# Mutating a minibinder against ribose-5-phosphate isomerase A

The target is ribose-5-phosphate isomerase A from Legionellales.

Target sequence: MFGSCARQKAKKNAAQAALQYIPEKAVLGIGTGSTVNYFIEALADIKGRIEGCIPSSYATEKLLKTYHLPIIELNHATEIPYYIDGADEITSEFTMIKGGGGALTREKIVALNAQTFICLVDETKVVKQLGQFPIAVEVLPMARSYVARQIVNLGGNPVYRPHFLTDNHNIILDIFDLNLSAPLELESALKAIPGVIESGVFAKRRADKVIIGSHSKTYELTKLE

Starting binder sequence: MLTKVEENLLFYPKRALEEVEDQEDEGSEEAKRKREEIFKMYFERMQQYAKDKGLKDITDEILKEEMIKYVEENNPKYLDELKKLFDKL

Here is the predicted structure of the unmutated complex.
């Protein structure tokens, strides 16, 4: 049984490879998810380089505290050279789907504050076109039905995520069947719906670098423009 | 008998279960709690989807059977946990 072990090794390899980019006195935006958790673990071995970490979620904040890595609030950060995160899907244009774990809003905010977004993925996350994974949309609870109807008008199939609140105390609609051939336009259309806080479409703010892990090696994806 | 959209909804649990595997010890109480939450969420999503679409032929028993089939094919080590959850529901 090598599937689980190979997947975990791939994530660890991608995370370890990202350390080569971490400068002295680093201030880092830190994503959310299992690949990032391996990166945080690896980062602890070089904590003397780390001046501060800006977490994208309470889960990430808790893990950073466990490793005694210094935490900075985003409002107090002056410069963030790197944001390190995973993705649910990533393309050769470095567009992504994120939000399977529900941290998309804070992830996008921290990513927008960073100069360079390094995306860490295992090979299974690389796709030719976005859209096999559903698009998470964070929605004010009072607007659930209204936003769902607007999404149906866009051609999507919205599905409520029960028993879940984001760190911002909002709900998630997971949207199936949207056409992501024009992801920039879709990201804009979703954001424009009153009651939508943010979506998991990362077409405006893309990755700048993509490190892909396999069970045996790492490599970087070449951006297609 | 599920449509392609309904199959996609069930496929989603595999990725969520993999995240638990990659973050928690498989036998721990936290991992068991997270897997139970995932199974409940996906079962309830399918119930709500069938209701919203007026699919009267898609009963709770059919949904349970399809989830059991999916887990048996993709994550058989969690099958007993799923069956125990359905016994509680």
């Amino acid at each position: 049984m090598f599937g689980s072990c190979a997947r975990q090794k791939a994530k660890k390899n991608a995370a370890q490879a990202a350390l080569q980019y971490i400068p002295e006195k680093a201030v880092l935006g830190i994503g959310t998810g299992s690949t990032v958790n391996y990166f945080i673990e690896a980062l602890a071995d070089i904590k003397g380089r780390i001046e501060g970490c800006i977490p994208s979620s309470y889960a990430t904040e808790k893990l950073l505290k466990t490793y005694h890595l210094p935490i900075i609030e985003l409002n107090h950060a002056t410069e963030i050279p790197y944001y390190i995160d995973g993705a649910d899907e990533i393309t050769s244009e470095f567009t992504m789907i994120k939000g399977g774990g529900g941290a998309l809003t804070r992830e996008k905010i921290v990513a927008l504050n960073a100069q360079t977004f390094i995306c860490l993925v295992d090979e299974t996350k690389v796709v030719k076109q976005l859209g096999q994974f559903p698009i998470a949309v964070e929605v004010l609870p009072m607007a659930r039905s209204y936003v769902a109807r607007q999404i149906v008008n866009l051609g999507g199939n919205p599905v409520y995520r029960p028993h879940f609140l984001t760190d911002n105390h909002n709900i998630i609609l997971d949207i199936f069947d949207l056409n992501l051939s024009a992801p920039l336009e879709l990201e804009s259309a979703l954001k424009a719906i009153p009651g939508v806080i943010e979506s998991g479409v990362f077409a405006k703010r893309r990755a700048d670098k993509v490190i892909i892990g396999s069970h045996s090696k790492t490599y970087e994806l070449t951006k297609l423009e | 008998m599920l449509t392609k959209v309904e199959e996609n909804l069930l496929f989603y649990p595999k990725r969520a279960l993999e995240e638990v595997e990659d973050q928690e010890d498989e036998g721990s109480e936290e991992a068991k709690r997270k897997r139970e939450e995932i199974f409940k969420m996906y079962f309830e999503r399918m119930q709500q989807y069938a209701k919203d679409k007026g699919l009267k032929d898609i009963t709770d028993e059919i949904l349970k059977e399809e989830m059991i089939k999916y887990v048996e094919e993709n994550n058989p080590k969690y099958l007993d946990e799923l069956k125990k959850l359905f016994d509680k529901l």

All structures and binding outcomes here are computed predictions, not experimental measurements.

## N8H and K51I

Neither N8, in the binder's first helix, nor K51, in its second, has a lasting target contact. The design is predicted to bind more tightly and becomes the incumbent, carrying both mutations forward. H8 packs against the target's F176 while I51 makes no persistent contact, and binder R15 loses its salt bridge to target D88. The ring contact is a plausible explanation, though neither mutation is tested alone.

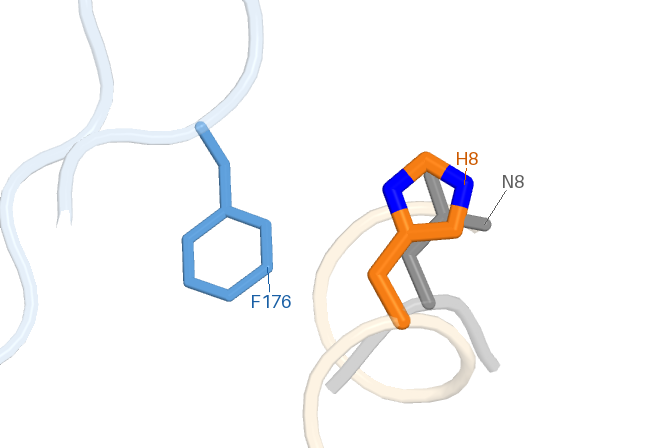
N8H beside target F176, with the old side chain gray, the new one orange and target residues blue. In every panel, a dashed line is a polar contact in that particular model; a bond that most other predictions lack is treated as absent in the text.

## R15Q and E18K

In the first helix, R15 hydrogen-bonds to the backbone of target D88 and lies against K125 and F133, while E18 forms a salt bridge with target R7. The predicted loss is large, and no reliable pose emerges. A lysine facing R7 may be repelled, but either mutation could be responsible.

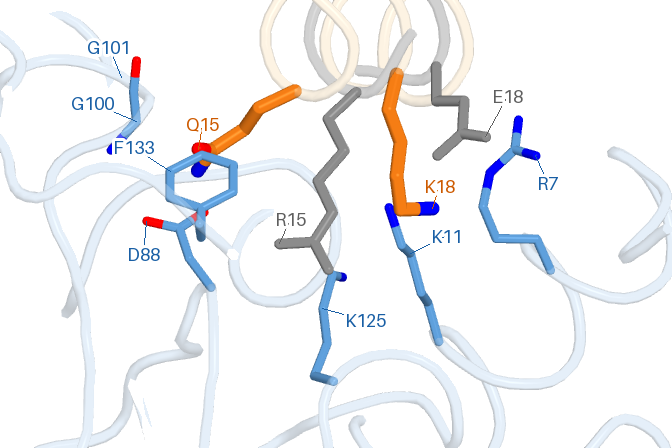
R15Q and E18K overlaid on the incumbent's pose, near target R7, D88, K125 and F133.

## R15Q

Now R15 alone changes, at its site against target D88, K125 and F133. This too is a much poorer predicted binder. Q15 keeps only the F133 contact, suggesting that arginine's reach and charge matter here.

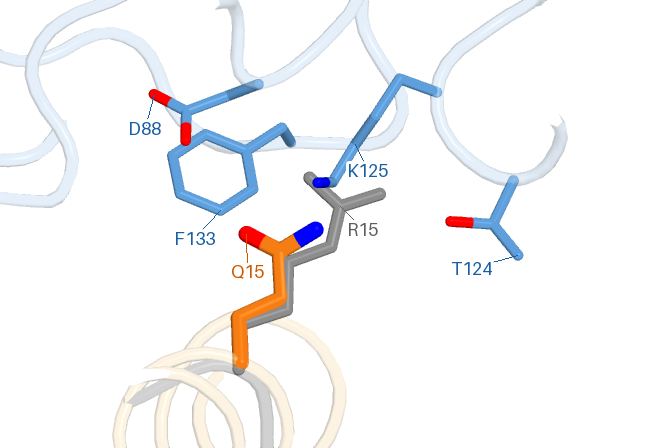
R15Q with target D88, K125 and F133.

## E21K and R45T

Binder E21 pairs with target R7, and its backbone hydrogen-bonds to Q8. In the second helix, R45 rests on target V159 and P162, bonds to the Y160 backbone and pairs with D174, despite the like charge of nearby R161. Predicted binding falls steeply, leaving the pose uncertain. Charge reversal beside R7 and threonine's short reach are both plausible causes.

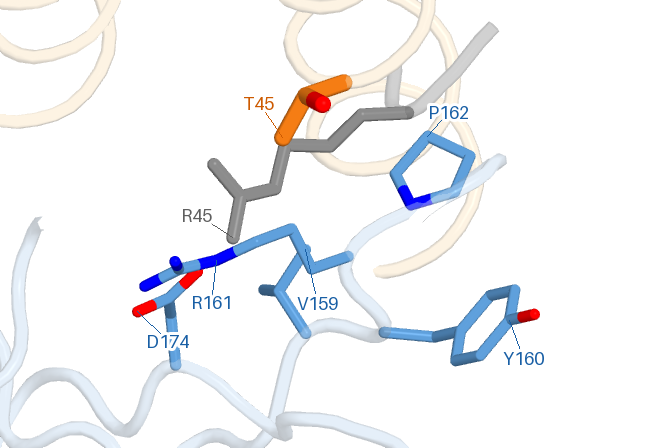
R45T with target V159, Y160, R161, P162 and D174.

## Y12V

Y12, in the binder's first helix, packs against target F133 and P134 and hydrogen-bonds to R161 and the G100 backbone. The design is predicted to bind far more weakly. V12 retains only P134, and binder D22 loses its hydrogen bond to target Q8. Valine presumably cannot replace either the broad ring or its hydroxyl.

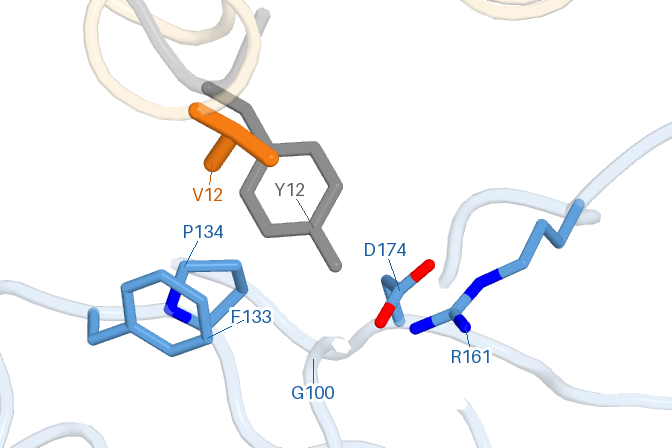
Y12V with target G100, F133, P134 and R161.

## R45W

Tryptophan replaces the binder arginine that spans target V159, Y160, P162 and D174. The result is a poorer predicted binder. The pose shifts, and W45 touches only P162. Binder H8, F11 and Y12 pick up target D177, F176 and V159 respectively, but Y12 leaves F133 and P134, and R15 loses its bond to the D88 backbone. Giving up R45's polar contacts may contribute to the loss.

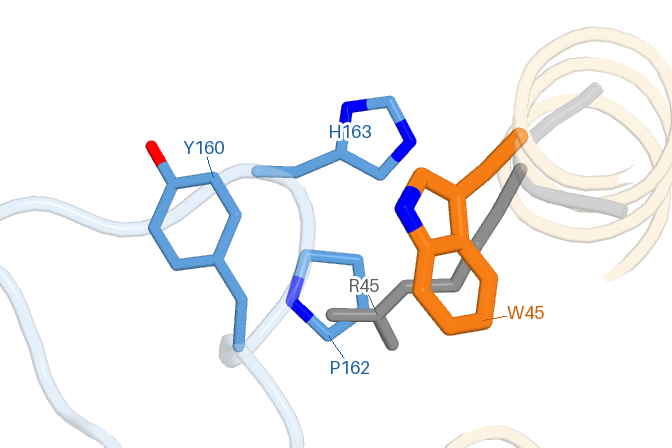
R45W with target Y160, P162 and H163, the old binder overlaid on the new pose.

## R15K and M41E

Binder R15 bonds to the backbone of target D88, and M41, in the second helix, lies against target R161 and P162. The pair brings a large predicted loss, with no dependable placement. Lysine keeps the charge but lacks arginine's guanidinium group, and glutamate sacrifices a nonpolar surface; either could matter.

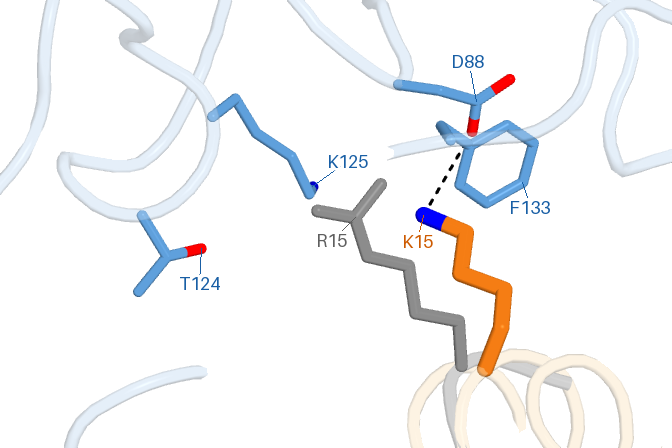
R15K with target D88, K125 and F133.

## E19R

E19, in the binder's first helix, forms a salt bridge with target K11 and hydrogen-bonds to the side chain and backbone of S34. Predicted binding is much weaker, and the pose is unresolved. Arginine likely fails because it brings positive charge toward K11 and cannot accept those hydrogen bonds.

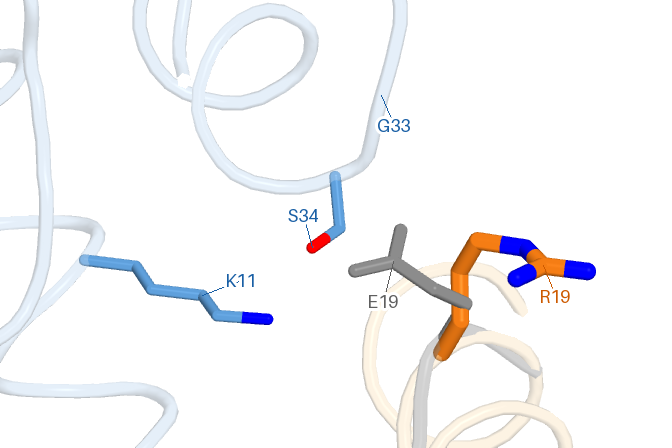
E19R overlaid on the incumbent's pose, near target K11, G33 and S34.

## M41V and Y49W

Both sites are in the binder's second helix, where M41 contacts target R161 and P162 and Y49 only grazes N157. This is a far poorer predicted binder, without a trustworthy pose. Valine is shorter and less suited to a helix, and tryptophan may crowd the interface, but their effects cannot be separated.

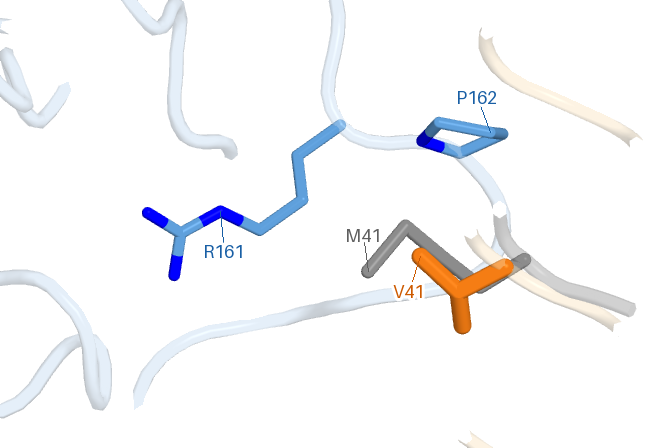
M41V with target R161 and P162.

## R15D

Aspartate replaces the binder arginine lying against target D88, K125 and F133. The predicted loss is large, and no convincing pose remains. As with glutamine, reach and positive charge are gone, and the acid may also be repelled by D88.

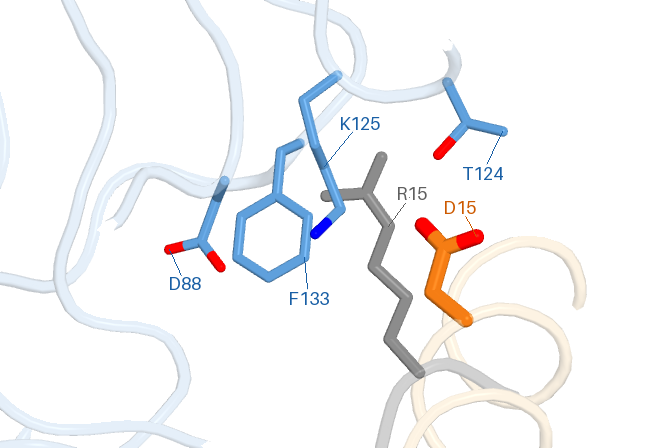
R15D with target D88, K125 and F133.

## E44K

E44, in the binder's second helix, packs against and hydrogen-bonds to target H163. The design is predicted to bind much more weakly and has no reliable pose. The histidine may need a hydrogen-bond acceptor, which lysine's side chain cannot supply.

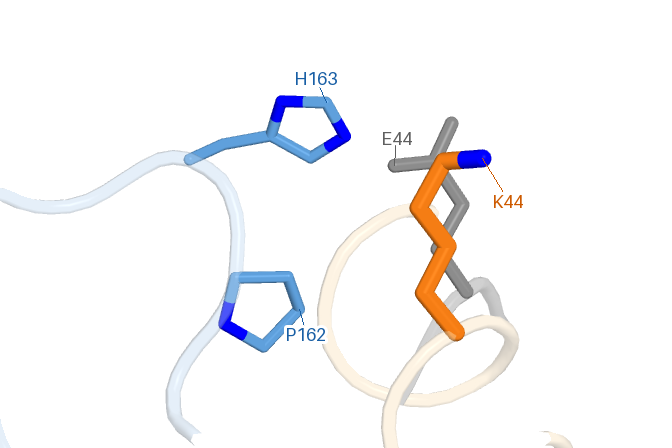
E44K with target P162 and H163.

## L9V and E18D

In the first helix, L9 packs against target V159 and F176, and E18 pairs with target R7. Shortening both gives a large predicted loss. D18 keeps the salt bridge, but V9 merely brushes F176. Binder E21 and D22 gain contacts with target S4 and R7, while E19, D22 and R45 lose hydrogen bonds to target S34, Q8 and Y160. Poorer nonpolar packing is a reasonable suspect, though aspartate may contribute.

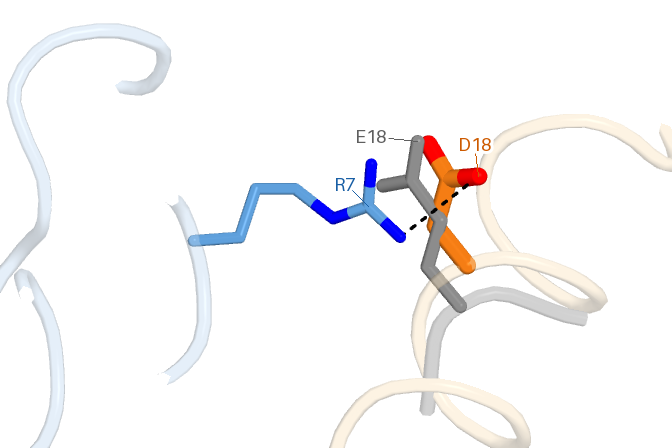
E18D with target R7.

## E18K and M41K

Lysines replace binder E18, the partner of target R7, and M41, which rests on target R161 and P162. Predicted binding drops sharply, and the placement is uncertain. Each lysine would face an arginine, so repulsion is plausible at either site.

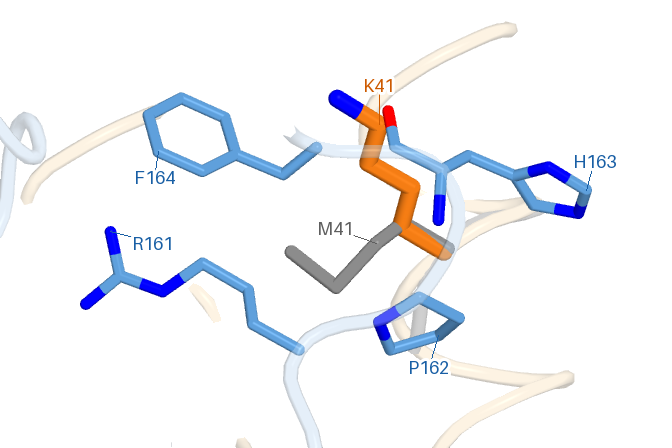
M41K overlaid on the incumbent's pose, near target R161, P162 and H163.

## Y12A

Alanine replaces the binder tyrosine that contacts target G100, F133, P134 and R161. The design is a much poorer predicted binder, with no credible pose. Together with Y12V, this suggests that small nonpolar side chains cannot do tyrosine's job.

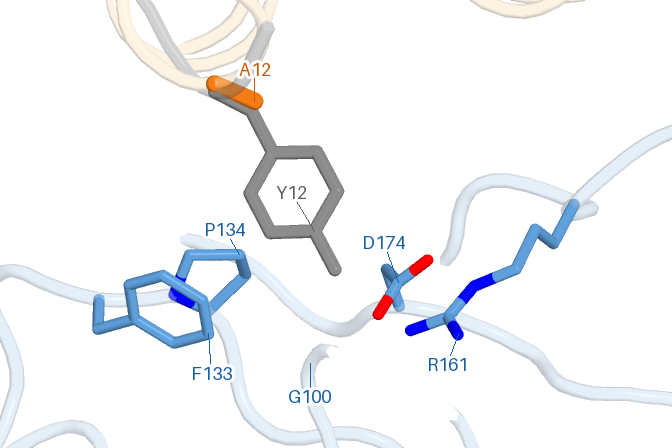
Y12A with target G100, F133, P134 and R161.

## E19A and Q23M

Binder E19 engages target K11 and S34, and Q23, in the loop after the first helix, also touches S34. The predicted loss is large. The binder adopts a different pose in which neither new residue holds a contact. Losing the E19 carboxylate would fit the E19R result, but methionine's part is unknown.

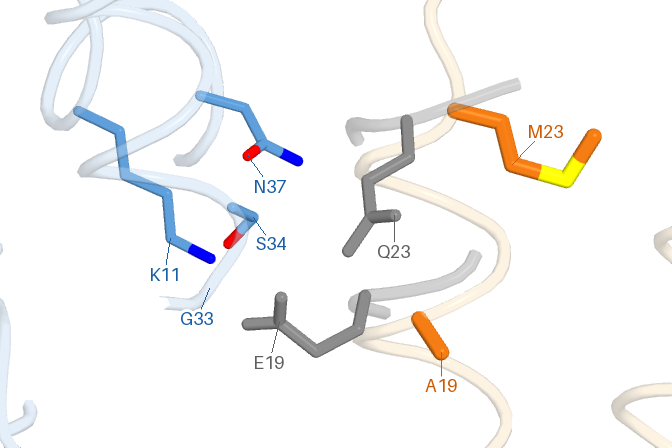
E19A and Q23M with target K11, S34 and N37.

## Q23H

Here binder Q23, which lies against target S34, changes alone. The design is predicted to bind far more tightly and becomes the incumbent. H23 itself has no stable target contact, but the pose shifts. Binder K4 and H8 engage target D177, and binder F11 packs against F176. Meanwhile Y12 leaves F133 and P134, and R15 loses its bond to the D88 backbone. R45W shows similar changes with a predicted loss, so these contacts alone do not explain the gain.

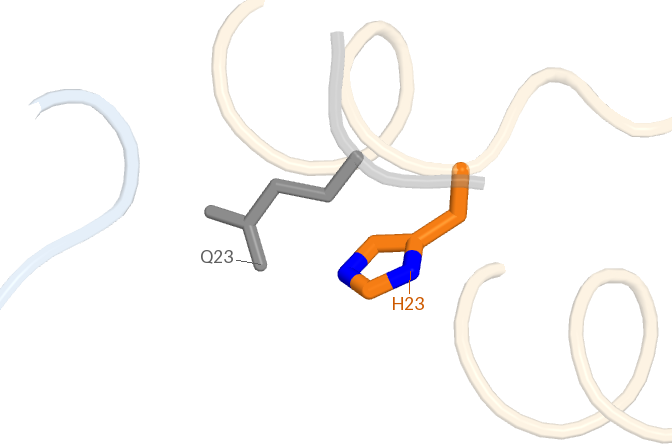
Q23H, with the old binder overlaid on the new pose and no target residue near enough to draw.

## M1H and K53N

M1, at the binder's amino terminus, has no lasting contact. K53, in the second helix, packs against target N157 and hydrogen-bonds to it and to the P158 backbone. Against the new incumbent, the predicted loss is large and the pose unreliable. Asparagine may be too short for those bonds, although an effect of M1H cannot be excluded.

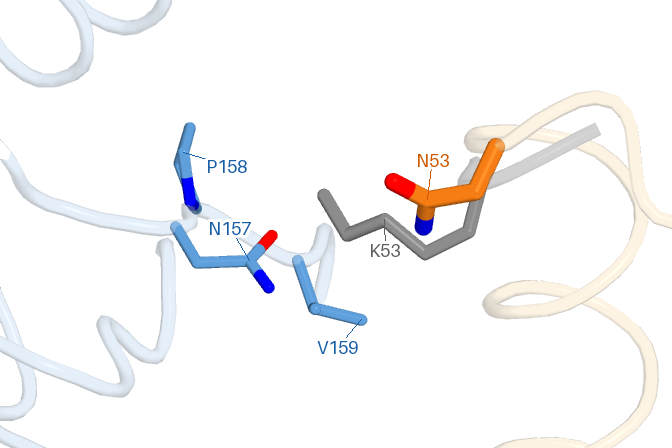
K53N overlaid on the incumbent's pose, near target N157, P158 and V159.

## E24P and E66Q

Binder loop residue E24 hydrogen-bonds to target S4, while E66, in the third helix, holds no target contact. Predicted binding is essentially unchanged, and the incumbent stays. P24 only skims target Q8 and Q66 remains uninvolved, suggesting that the S4 bond is dispensable.

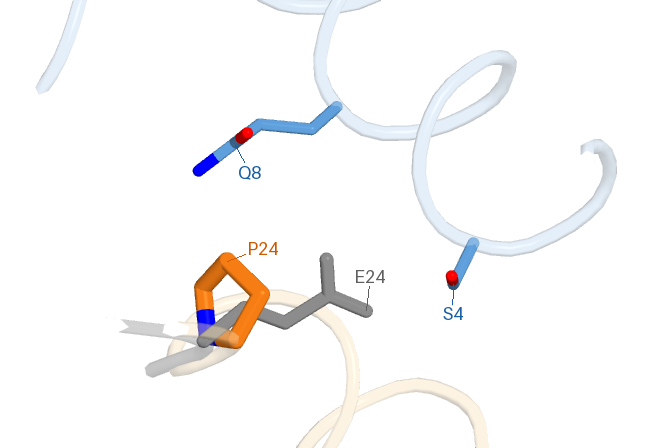
E24P with target S4 and Q8.

## What the predictions favor

The best design carries N8H, K51I and Q23H. It is predicted to bind far more tightly than the starting design, with a confidently modelled interface.

Its sequence: MLTKVEEHLLFYPKRALEEVEDHEDEGSEEAKRKREEIFKMYFERMQQYAIDKGLKDITDEILKEEMIKYVEENNPKYLDELKKLFDKL

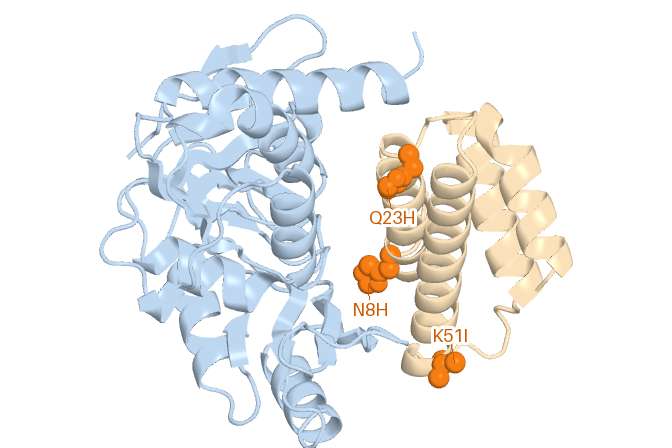
The whole complex, with the target pale blue, the binder pale orange and side chains that differ from the start as orange spheres.

The predictions favor an acidic end to the binder's first helix, facing target R7, K11 and S34. In the best design, E21 pairs with R7, E18 packs against it, and D22 reaches K11, S34 and Y38. Earlier in that helix, the rings of H8, F11 and Y12 gather around target F176, with F11 also covering F133 and P134. Binder K4 and H8 complement target D177, and R15 again pairs with D88.

The second helix follows the target from N157 to H163. It offers K53 to N157 and P158, Y49 to V159, D52 to the Y160 backbone, R45 to R161 and P162, and E44 to H163. Histidine is favored over glutamine at binder position 23, for reasons that remain unclear.

Single mutations, all tested before the Q23H shift, argue against shrinking Y12, replacing R15 with glutamine or aspartate, putting positive charge at 19 or 44, and placing tryptophan at 45. The cases for keeping binder L9, E18, E21, M41 and K53 rest on paired mutations and are less certain.